# Side-chain swaps in a nanobody against an SsgA family regulator

The target is an SsgA family regulator of sporulation and cell division from Streptosporangiaceae, or possibly one domain of that protein. The site combines helices, strands and loops, with hydrophobic patches among many acidic side chains.

Target sequence: MTSQVRTRLTLWNVDRPEEPIVATAVYSPADPYAMRLSFPGLGEPWTFARALLAEGLEEPVGDGDVRIAPAEAEDWIEIVLFSGQPRECRLFAPRDQVTSFVDRCFRLVPLGREDEWIDWDRQIALIRGVA

Starting nanobody: EVQLQASGGGFVQPGGSLRLSCAASGYTSSTRIVGWFRQAPGKEREFVSAIEGRILQRTYYADSVKGRFTISRDNSKNTVYLQMNSLRAEDTATYYCAPYRVGRVGGRYRPILYWGQGTQVTVSS

Modelled complex:
């Protein structure tokens, strides 16, 4: 049984319409509130709340330099990275791909049950080690 | 910052029913996900139920209440309800509702929950 959700998202940048980007979205119960979005040839993945992606299916939402919203065309979801910065990047993903990923994430770990996947003994040990 | 107030608690016999309400006490535009939690004396606060979305409302339940409790939302009143049926003694607790928000705390994503006053539910013969 796999313990994570992984899918490819085909992303389109309006500034480079001939070069779609195939990114990888990953969700793991080991970090139950977050998801990762990885781009080919780039180093660290983008990490943000899985709930942000879910909310962005219905309304514009943001957290820090990531914003997610329904696009003007109903089949697309806009994902903005480096929001409010000179290297701001607007990407469009198929709504069906994003919706499928969100549904699979919440099926794996339902909303409200994220803390059941946290190793409290390890978390307490980490707090003691820092204190 | 959103404050949500829970109401509708009371005394009820085992097998009885209550409906709790959760409403904003001020201006808000950010209550897309609302959670119900409860805390019995001497126990940690635990998740009960949540509702997500305005059009395609997705609902979630703890195993201990599934099949007995129903969460719902009235978008025109900006109010979330928790219908509690077939109540048992172990459901006795103070019930709280909060906007379910997740933010970055110390480099990790964690819930950021702002608790209003709770409402007492007591199930006793």
């Amino acid at each position: 049984m796999t313990s994570q959700v992984r899918t490819r998202l085909t992303l389109w940048n309006v500034d480079r319409p001939e070069e779609p980007i195939v990114a990888t979205a990953v969700y793991s119960p080991a970090d139950p509130y977050a998801m990762r979005l990885s781009f080919p040839g780039l180093g660290e993945p983008w990490t943000f709340a899985r709930a942000l992606l879910a909310e962005g299916l219905e309304e514009p939402v943001g957290d820090g330099d990531v914003r997610i919203a329904p696009a003007e065309a109903e089949d697309w979801i806009e994902i903005v990275l480096f929001s409010g910065q000179p290297r701001e990047c607007r990407l469009f993903a198929p709504r069906d791909q994003v919706t499928s990923f969100v549904d699979r994430c919440f099926r794996l770990v339902p909303l409200g049950r994220e803390d059941e996947w946290i190793d409290w003994d390890r978390q307490i040990a980490l707090i003691r080690g820092v204190a | 910052e959103v404050q949500l107030q829970a109401s509708g608690g009371g005394f009820v016999q085992p097998g009885g029913s209550l409906r709790l309400s959760c409403a904003a006490s001020g201006y808000t535009s950010s209550t897309r996900i609302v959670g119900w939690f409860r805390q019995a004396p001497g126990k940690e606060r635990e998740f009960v139920s949540a509702i997500e979305g305005r059009i395609l409302q997705r609902t979630y339940y703890a195993d201990s209440v599934k099949g007995r409790f129903t969460i719902s939302r009235d978008n025109s009143k900006n109010t979330v309800y928790l219908q509690m049926n077939s109540l048992r003694a172990e459901d006795t607790a103070t019930y709280y509702c909060a906007p379910y928000r997740v933010g970055r705390v110390g480099g990790r994503y964690r819930p950021i929950l702002y608790w209003g006053q709770g409402t007492q539910v007591t199930v006793s013969s």

All structures and binding outcomes here come from computation, not measurement. Residues are numbered sequentially along each chain, without an antibody numbering scheme. Each mutant is made from and compared with the reference, the best design so far, which is initially the starting nanobody.

## Y109K+P111A

These CDR3 swaps greatly decrease predicted affinity. In the reference, binder Tyr109 lies against target Tyr33, Ala34, Thr47, Phe48 and Ala49 and hydrogen-bonds to the Thr47 backbone, while binder Pro111 touches that same Tyr33. The mutant cannot be placed reliably. Lysine probably suits this largely nonpolar patch poorly, though losing the rigid proline may also matter.

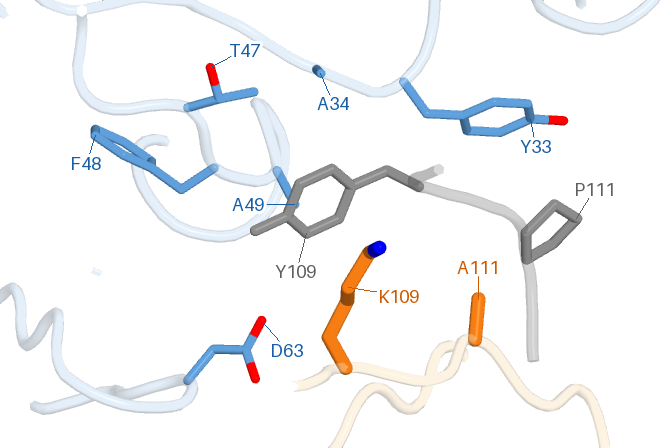
Y109K+P111A overlaid on the reference pose near target Tyr33 and Phe48, with old side chains gray, new ones orange and target residues blue. In every panel, a dashed line is a polar contact in that particular model; the discussion ignores those that don't recur across predictions.

## E52F+Y109W

The pair is computed to be favorable and becomes the reference. In CDR2, Glu52 only grazes target Ala54 and Leu111, whereas Phe52 packs against target Phe106 and Leu111. Binder Phe47 and Ala50 also gain contact with Leu111. The binder's Trp109 covers much of the tyrosine's patch, without the hydrogen bond or the contact with target Tyr33. Better hydrophobic burial is a plausible cause, but neither swap can be credited alone.

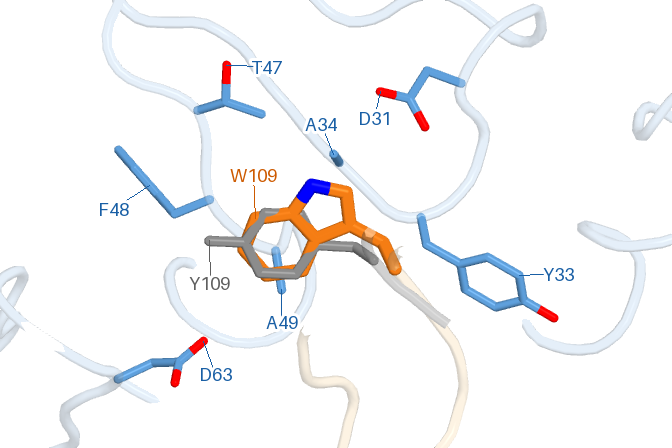
Y109W beside target Ala34, Thr47, Phe48 and Ala49.

## W109D

Predicted affinity falls sharply with W109D, and no dependable pose emerges. Binder Trp109 spreads across target Ala34, Thr47, Phe48 and Ala49. Aspartate is too short to cover that surface, and burying its charge there would likely be costly.

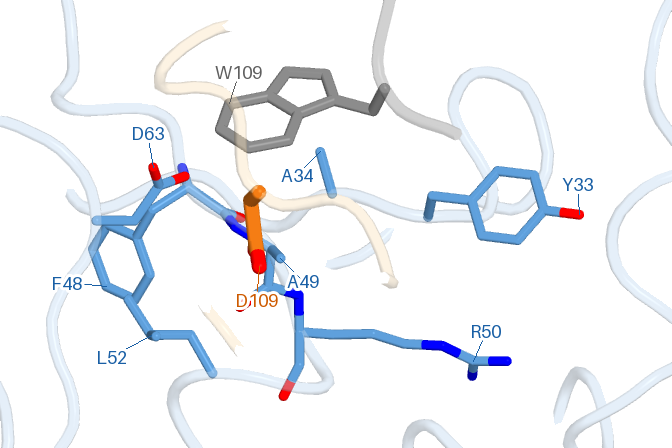
W109D overlaid on the reference pose near target Ala34, Phe48 and Ala49.

## I33L+R108Q

This mutant is computed to be highly unfavorable. In the reference, CDR1's Ile33 touches target Glu55 and Leu111, with a backbone hydrogen bond to Glu55, and CDR3's Arg108 hydrogen-bonds to target Gln123. The mutant's placement is uncertain. Leucine branches farther from the backbone than isoleucine and may fit differently, but the effects of the swaps cannot be separated.

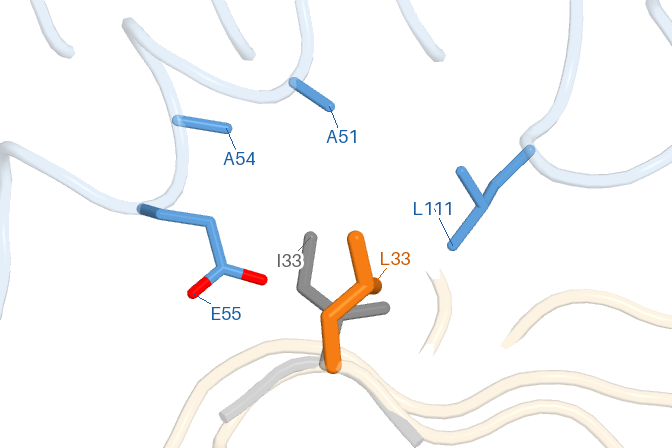
I33L near target Glu55 and Leu111.

## Y100A

Y100A causes a large decrease in predicted affinity, leaving no trustworthy pose. Tyr100, in the binder's CDR3, packs against target Ala51 and Leu111 and hydrogen-bonds to target Glu114. Alanine has neither ring nor hydroxyl, so it presumably forfeits both roles.

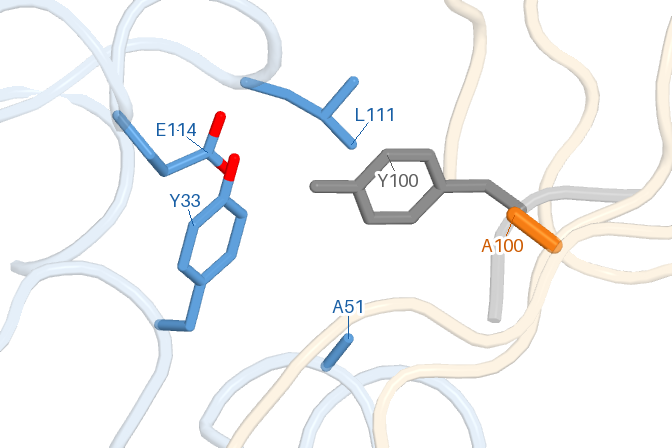
Y100A overlaid on the reference pose near target Ala51, Leu111 and Glu114.

## R58Q

This CDR2 swap is computed to be strongly unfavorable. Binder Arg58 forms a salt bridge with target Asp103, despite lying near the like-charged target Arg107. Glutamine hardly reaches Asp103. Binder Phe47 also loses target Leu111, and binder Phe52 loses target Phe106, suggesting that the bridge helps seat the neighboring hydrophobic contacts.

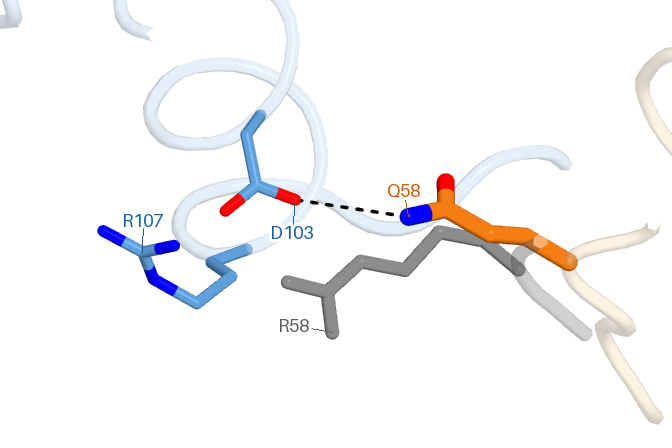
R58Q beside target Asp103 and Arg107.

## T31K+R58Y

Predicted affinity decreases with this pair. In CDR1, Thr31 hydrogen-bonds to target Glu59, while Lys31 merely rests against it. Binder Tyr58 makes only glancing contact with target Asp103. Losing the salt bridge again is a likely cost, although the lost hydrogen bond could contribute.

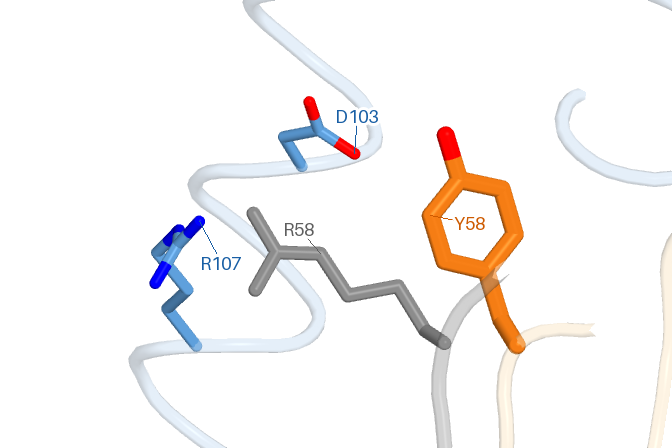
R58Y near target Asp103 and Arg107.

## Y100N+W109N

Together these swaps are computed to be very unfavorable, and the binder has no well-defined placement. Small, polar asparagines replace the binder's rings over target Leu111 and the strand patch around target Phe48. The result fits the earlier single swaps, which suggest that both positions need bulk.

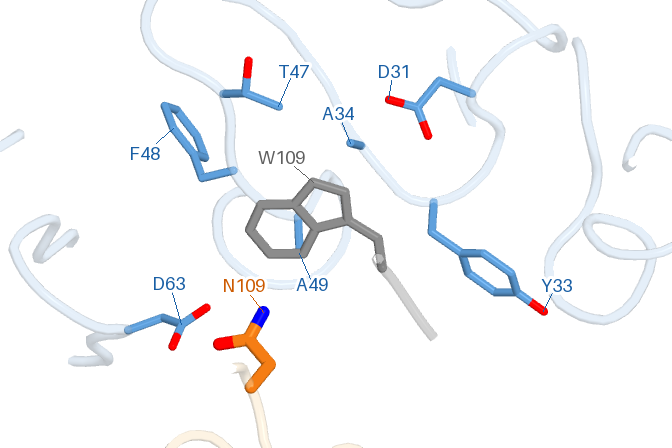
W109N overlaid on the reference pose near target Ala34, Thr47, Phe48 and Ala49.

## R101V+P111T

Predicted affinity drops steeply for this CDR3 mutant, whose pose is unreliable. Binder Arg101 has no persistent target contact, and binder Pro111 touches only target Tyr33. These contacts hardly explain so large a loss; a change in loop shape is one possibility.

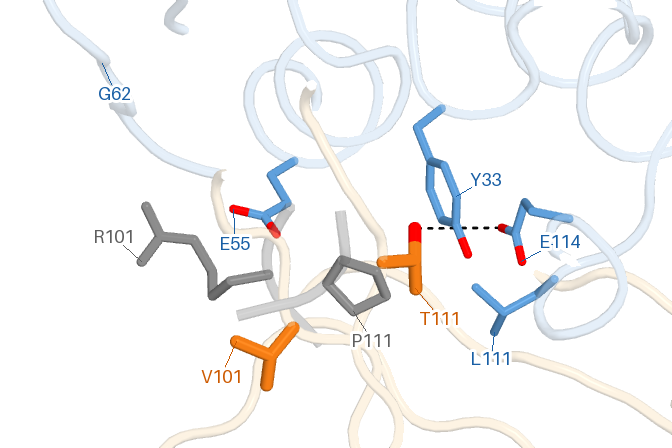
R101V+P111T with target Tyr33, Glu55, Leu111 and Glu114.

## I33T+R108G

Predicted affinity increases, and both swaps enter the reference. Binder Thr33 packs against and hydrogen-bonds to target Glu55, giving up isoleucine's contact with target Leu111. Binder Gly108 loses arginine's hold on target Gln123, which thus seems dispensable.

The pose also shifts. Binder Phe52 leaves target Phe106 and gains Ala51 and Glu55, binder Ala50 leaves target Leu111, and binder Arg54 trades a backbone hydrogen bond to target Glu58 for a salt bridge with Glu59. Threonine's hydroxyl plausibly suits its acidic neighbor, but glycine's flexibility could also help.

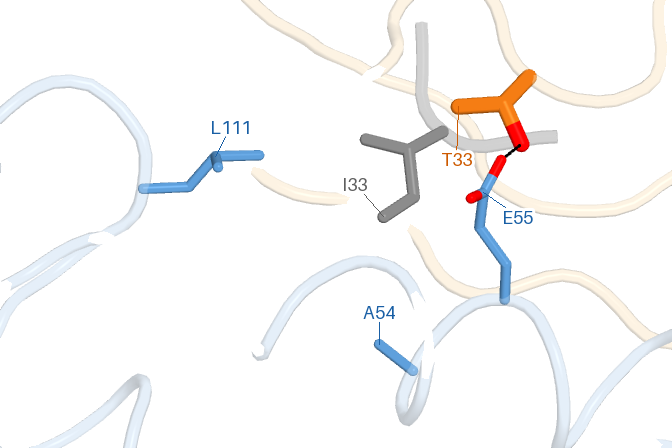
I33T beside target Ala54, Glu55 and Leu111.

## F52L+R58L

The computed effect is heavily unfavorable. Binder Phe52 contacts target Ala51, Ala54, Glu55 and Leu111, whereas Leu52 contacts Ala54 and Phe106. Binder Arg58, which in this reference bridges to both target Glu58 and Asp103, gives way to a leucine with no lasting contact. The binder's Arg54 also loses its bridge to target Glu59. New backbone hydrogen bonds to target Glu58 apparently cannot compensate.

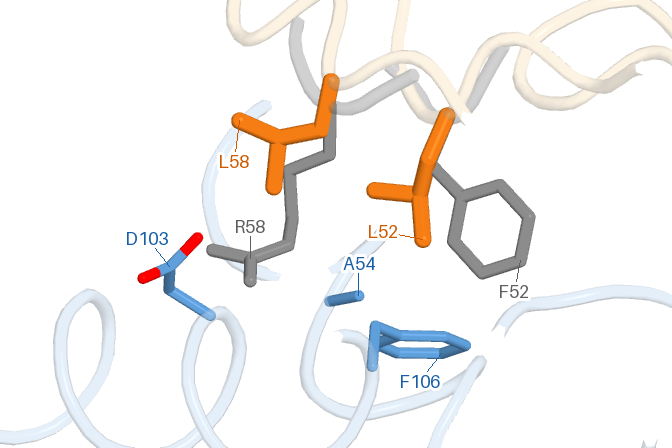
F52L+R58L near target Ala54, Asp103 and Phe106, with the old binder overlaid on the new pose.

## R54L+R58K

A large fall in predicted affinity follows, with no reliable pose. The swaps remove binder Arg54, paired with target Glu59, and binder Arg58, paired with target Glu58 and Asp103. Leucine cannot form a salt bridge. Lysine keeps the charge but has less reach and fewer hydrogen-bond donors, so either swap could be responsible.

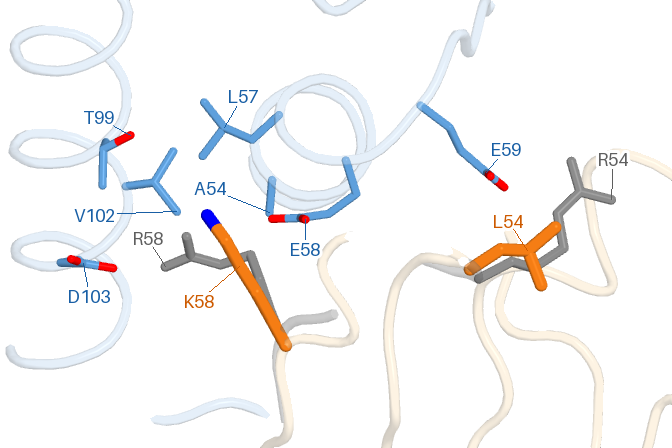
R54L+R58K overlaid on the reference pose near target Glu58, Glu59 and Asp103.

## F52L

Alone, F52L is computed to be favorable, and it joins the reference. Binder Leu52 nestles among target Ala54, Phe106 and Leu111, gaining Phe106 while giving up Ala51 and Glu55. Binder Ala50 regains target Leu111, and binder Arg54 regains its backbone hydrogen bond to target Glu58. Binder Arg58 releases that glutamate but keeps target Asp103.

The smaller side chain seems to fit this hydrophobic hollow better. The result also points to R58L as the damaging swap in F52L+R58L.

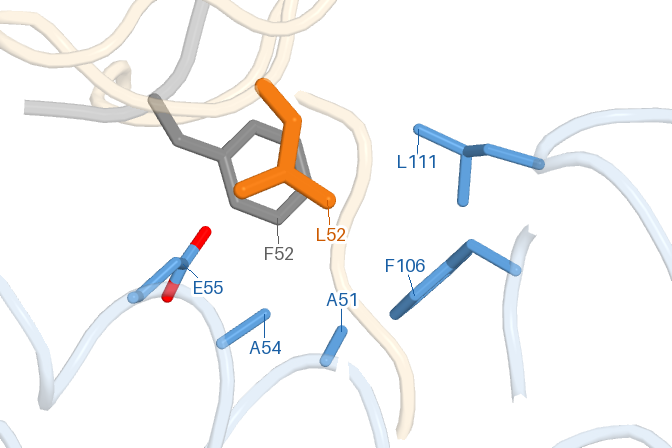
F52L among target Ala54, Phe106 and Leu111.

## R32P+R58Y

This combination lowers predicted affinity. CDR1's Arg32 lies along target Glu55, Glu59 and Val61, forming a salt bridge with Glu59 and a hydrogen bond to the target's Pro60 backbone. Proline retains only the packing against the glutamates. Binder Tyr58 now touches and hydrogen-bonds to target Asp103, but this neutral interaction probably falls short of a salt bridge. Either lost charge may matter.

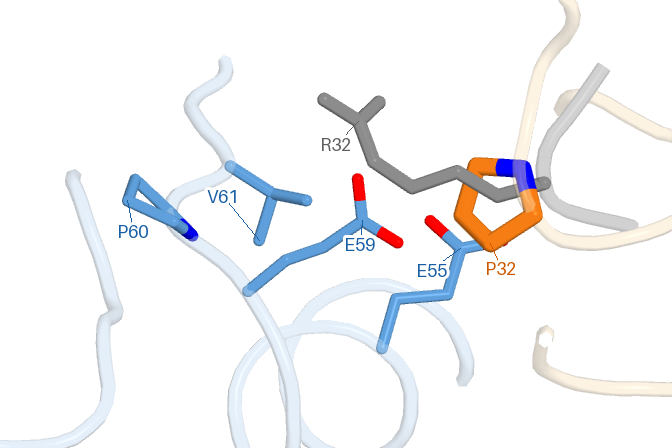
R32P near target Glu55, Glu59, Pro60 and Val61.

## T33I+L52I

These swaps are computed to be markedly unfavorable and leave the pose unresolved. Binder Thr33 loses the hydroxyl suited to target Glu55, and binder Leu52 changes shape where it meets target Ala54, Phe106 and Leu111. Earlier references accommodate Ile33, which casts some suspicion on Ile52 and its branch next to the backbone, though that swap is not tested alone.

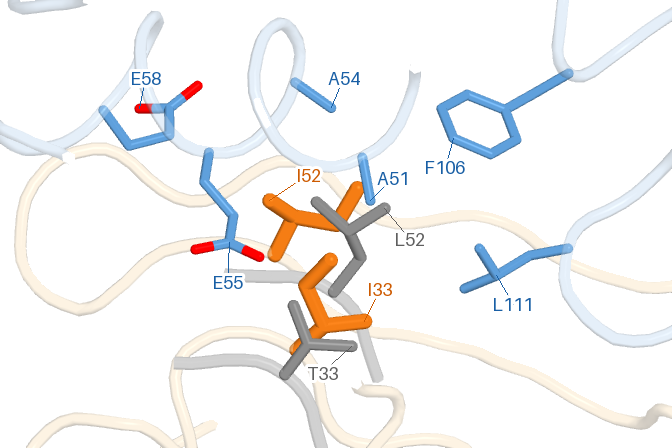
T33I+L52I near target Ala54, Glu55, Phe106 and Leu111.

## L56R

Predicted affinity decreases with this CDR2 swap. Binder Leu56 packs against target Glu58 and makes a backbone hydrogen bond to it. Arginine keeps the packing and gains a salt bridge with target Glu74, but loses the hydrogen bond and approaches target Arg95. Among other rearrangements, binder Arg32 gains a bridge to target Glu55 but loses the Pro60 backbone. Repulsion and disturbed hydrogen bonding may outweigh the new bridges.

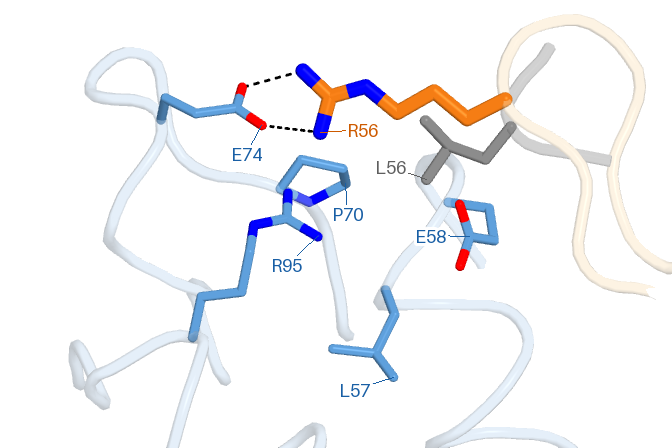
L56R near target Glu58, Glu74 and Arg95, with the old binder overlaid on the new pose.

## L52E+W109Y

Restoring these starting residues greatly decreases predicted affinity. Binder Tyr109 recovers target Tyr33 and the hydrogen bond to the target's Thr47 backbone. Binder Glu52, however, only skims target Ala54, Glu55 and Leu111, and the hydrogen bonds from binder Arg32 and Thr33 disappear. A carboxylate beside a hydrophobic hollow and another acid is the likelier problem, though the pair cannot establish that.

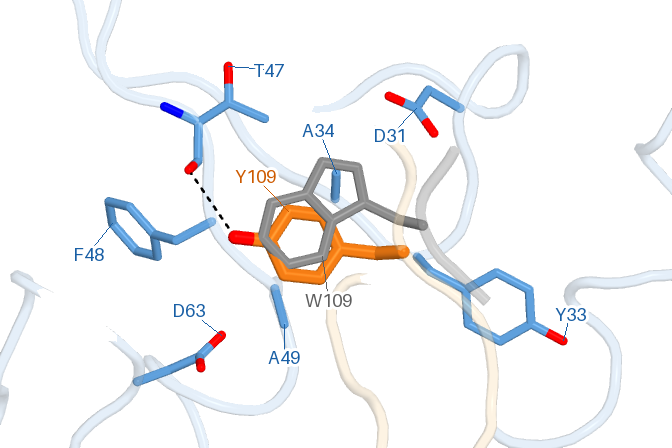
W109Y beside target Tyr33, Ala34, Thr47, Phe48 and Ala49.

## What the target wants from a binder

The best design carries I33T+E52L+R108G+Y109W relative to the start. Its predicted affinity is much higher, and its interface is modelled with confidence.

Final nanobody: EVQLQASGGGFVQPGGSLRLSCAASGYTSSTRTVGWFRQAPGKEREFVSAILGRILQRTYYADSVKGRFTISRDNSKNTVYLQMNSLRAEDTATYYCAPYRVGRVGGGWRPILYWGQGTQVTVSS

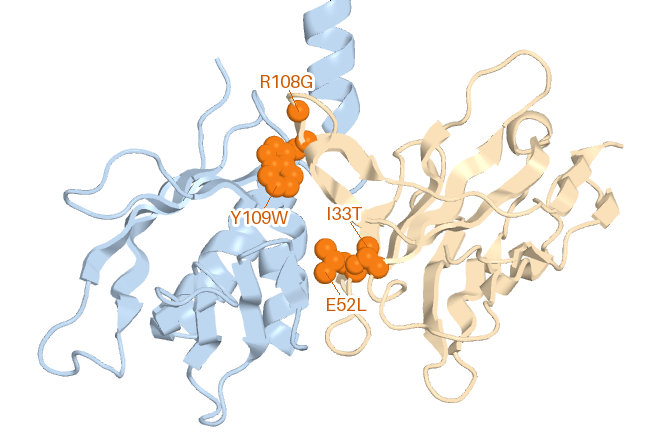
The final complex, with the target pale blue, the binder pale orange and side chains that differ from the start as orange spheres.

The predictions favor covering two hydrophobic areas. Around target Phe106 and Leu111, binder position 52 does best with leucine, alongside binder Ala50, framework Tyr60 and Tyr100, which also hydrogen-bonds to target Glu114. The strand patch around target Phe48 calls for a large aromatic at binder position 109, with tryptophan in the best design.

Along the acidic rim, the predictions favor arginine at binder position 58, facing target Asp103. They also support keeping binder Arg32 and Arg54 near target Glu59, and Thr33 by target Glu55, although these are tested only in pairs. Binder Leu56 preserves backbone hydrogen bonding to target Glu58, and position 108 can do without a side chain.

The modelled results argue against shrinking binder Tyr100, placing small polar or charged residues at 109, putting an acid at 52, or replacing Arg58. Binder Pro111 is safest left alone, since both mutants that change it score poorly in the predictions. Extra positive charge is no automatic gain either: at binder position 56, it comes close to the target's own Arg95.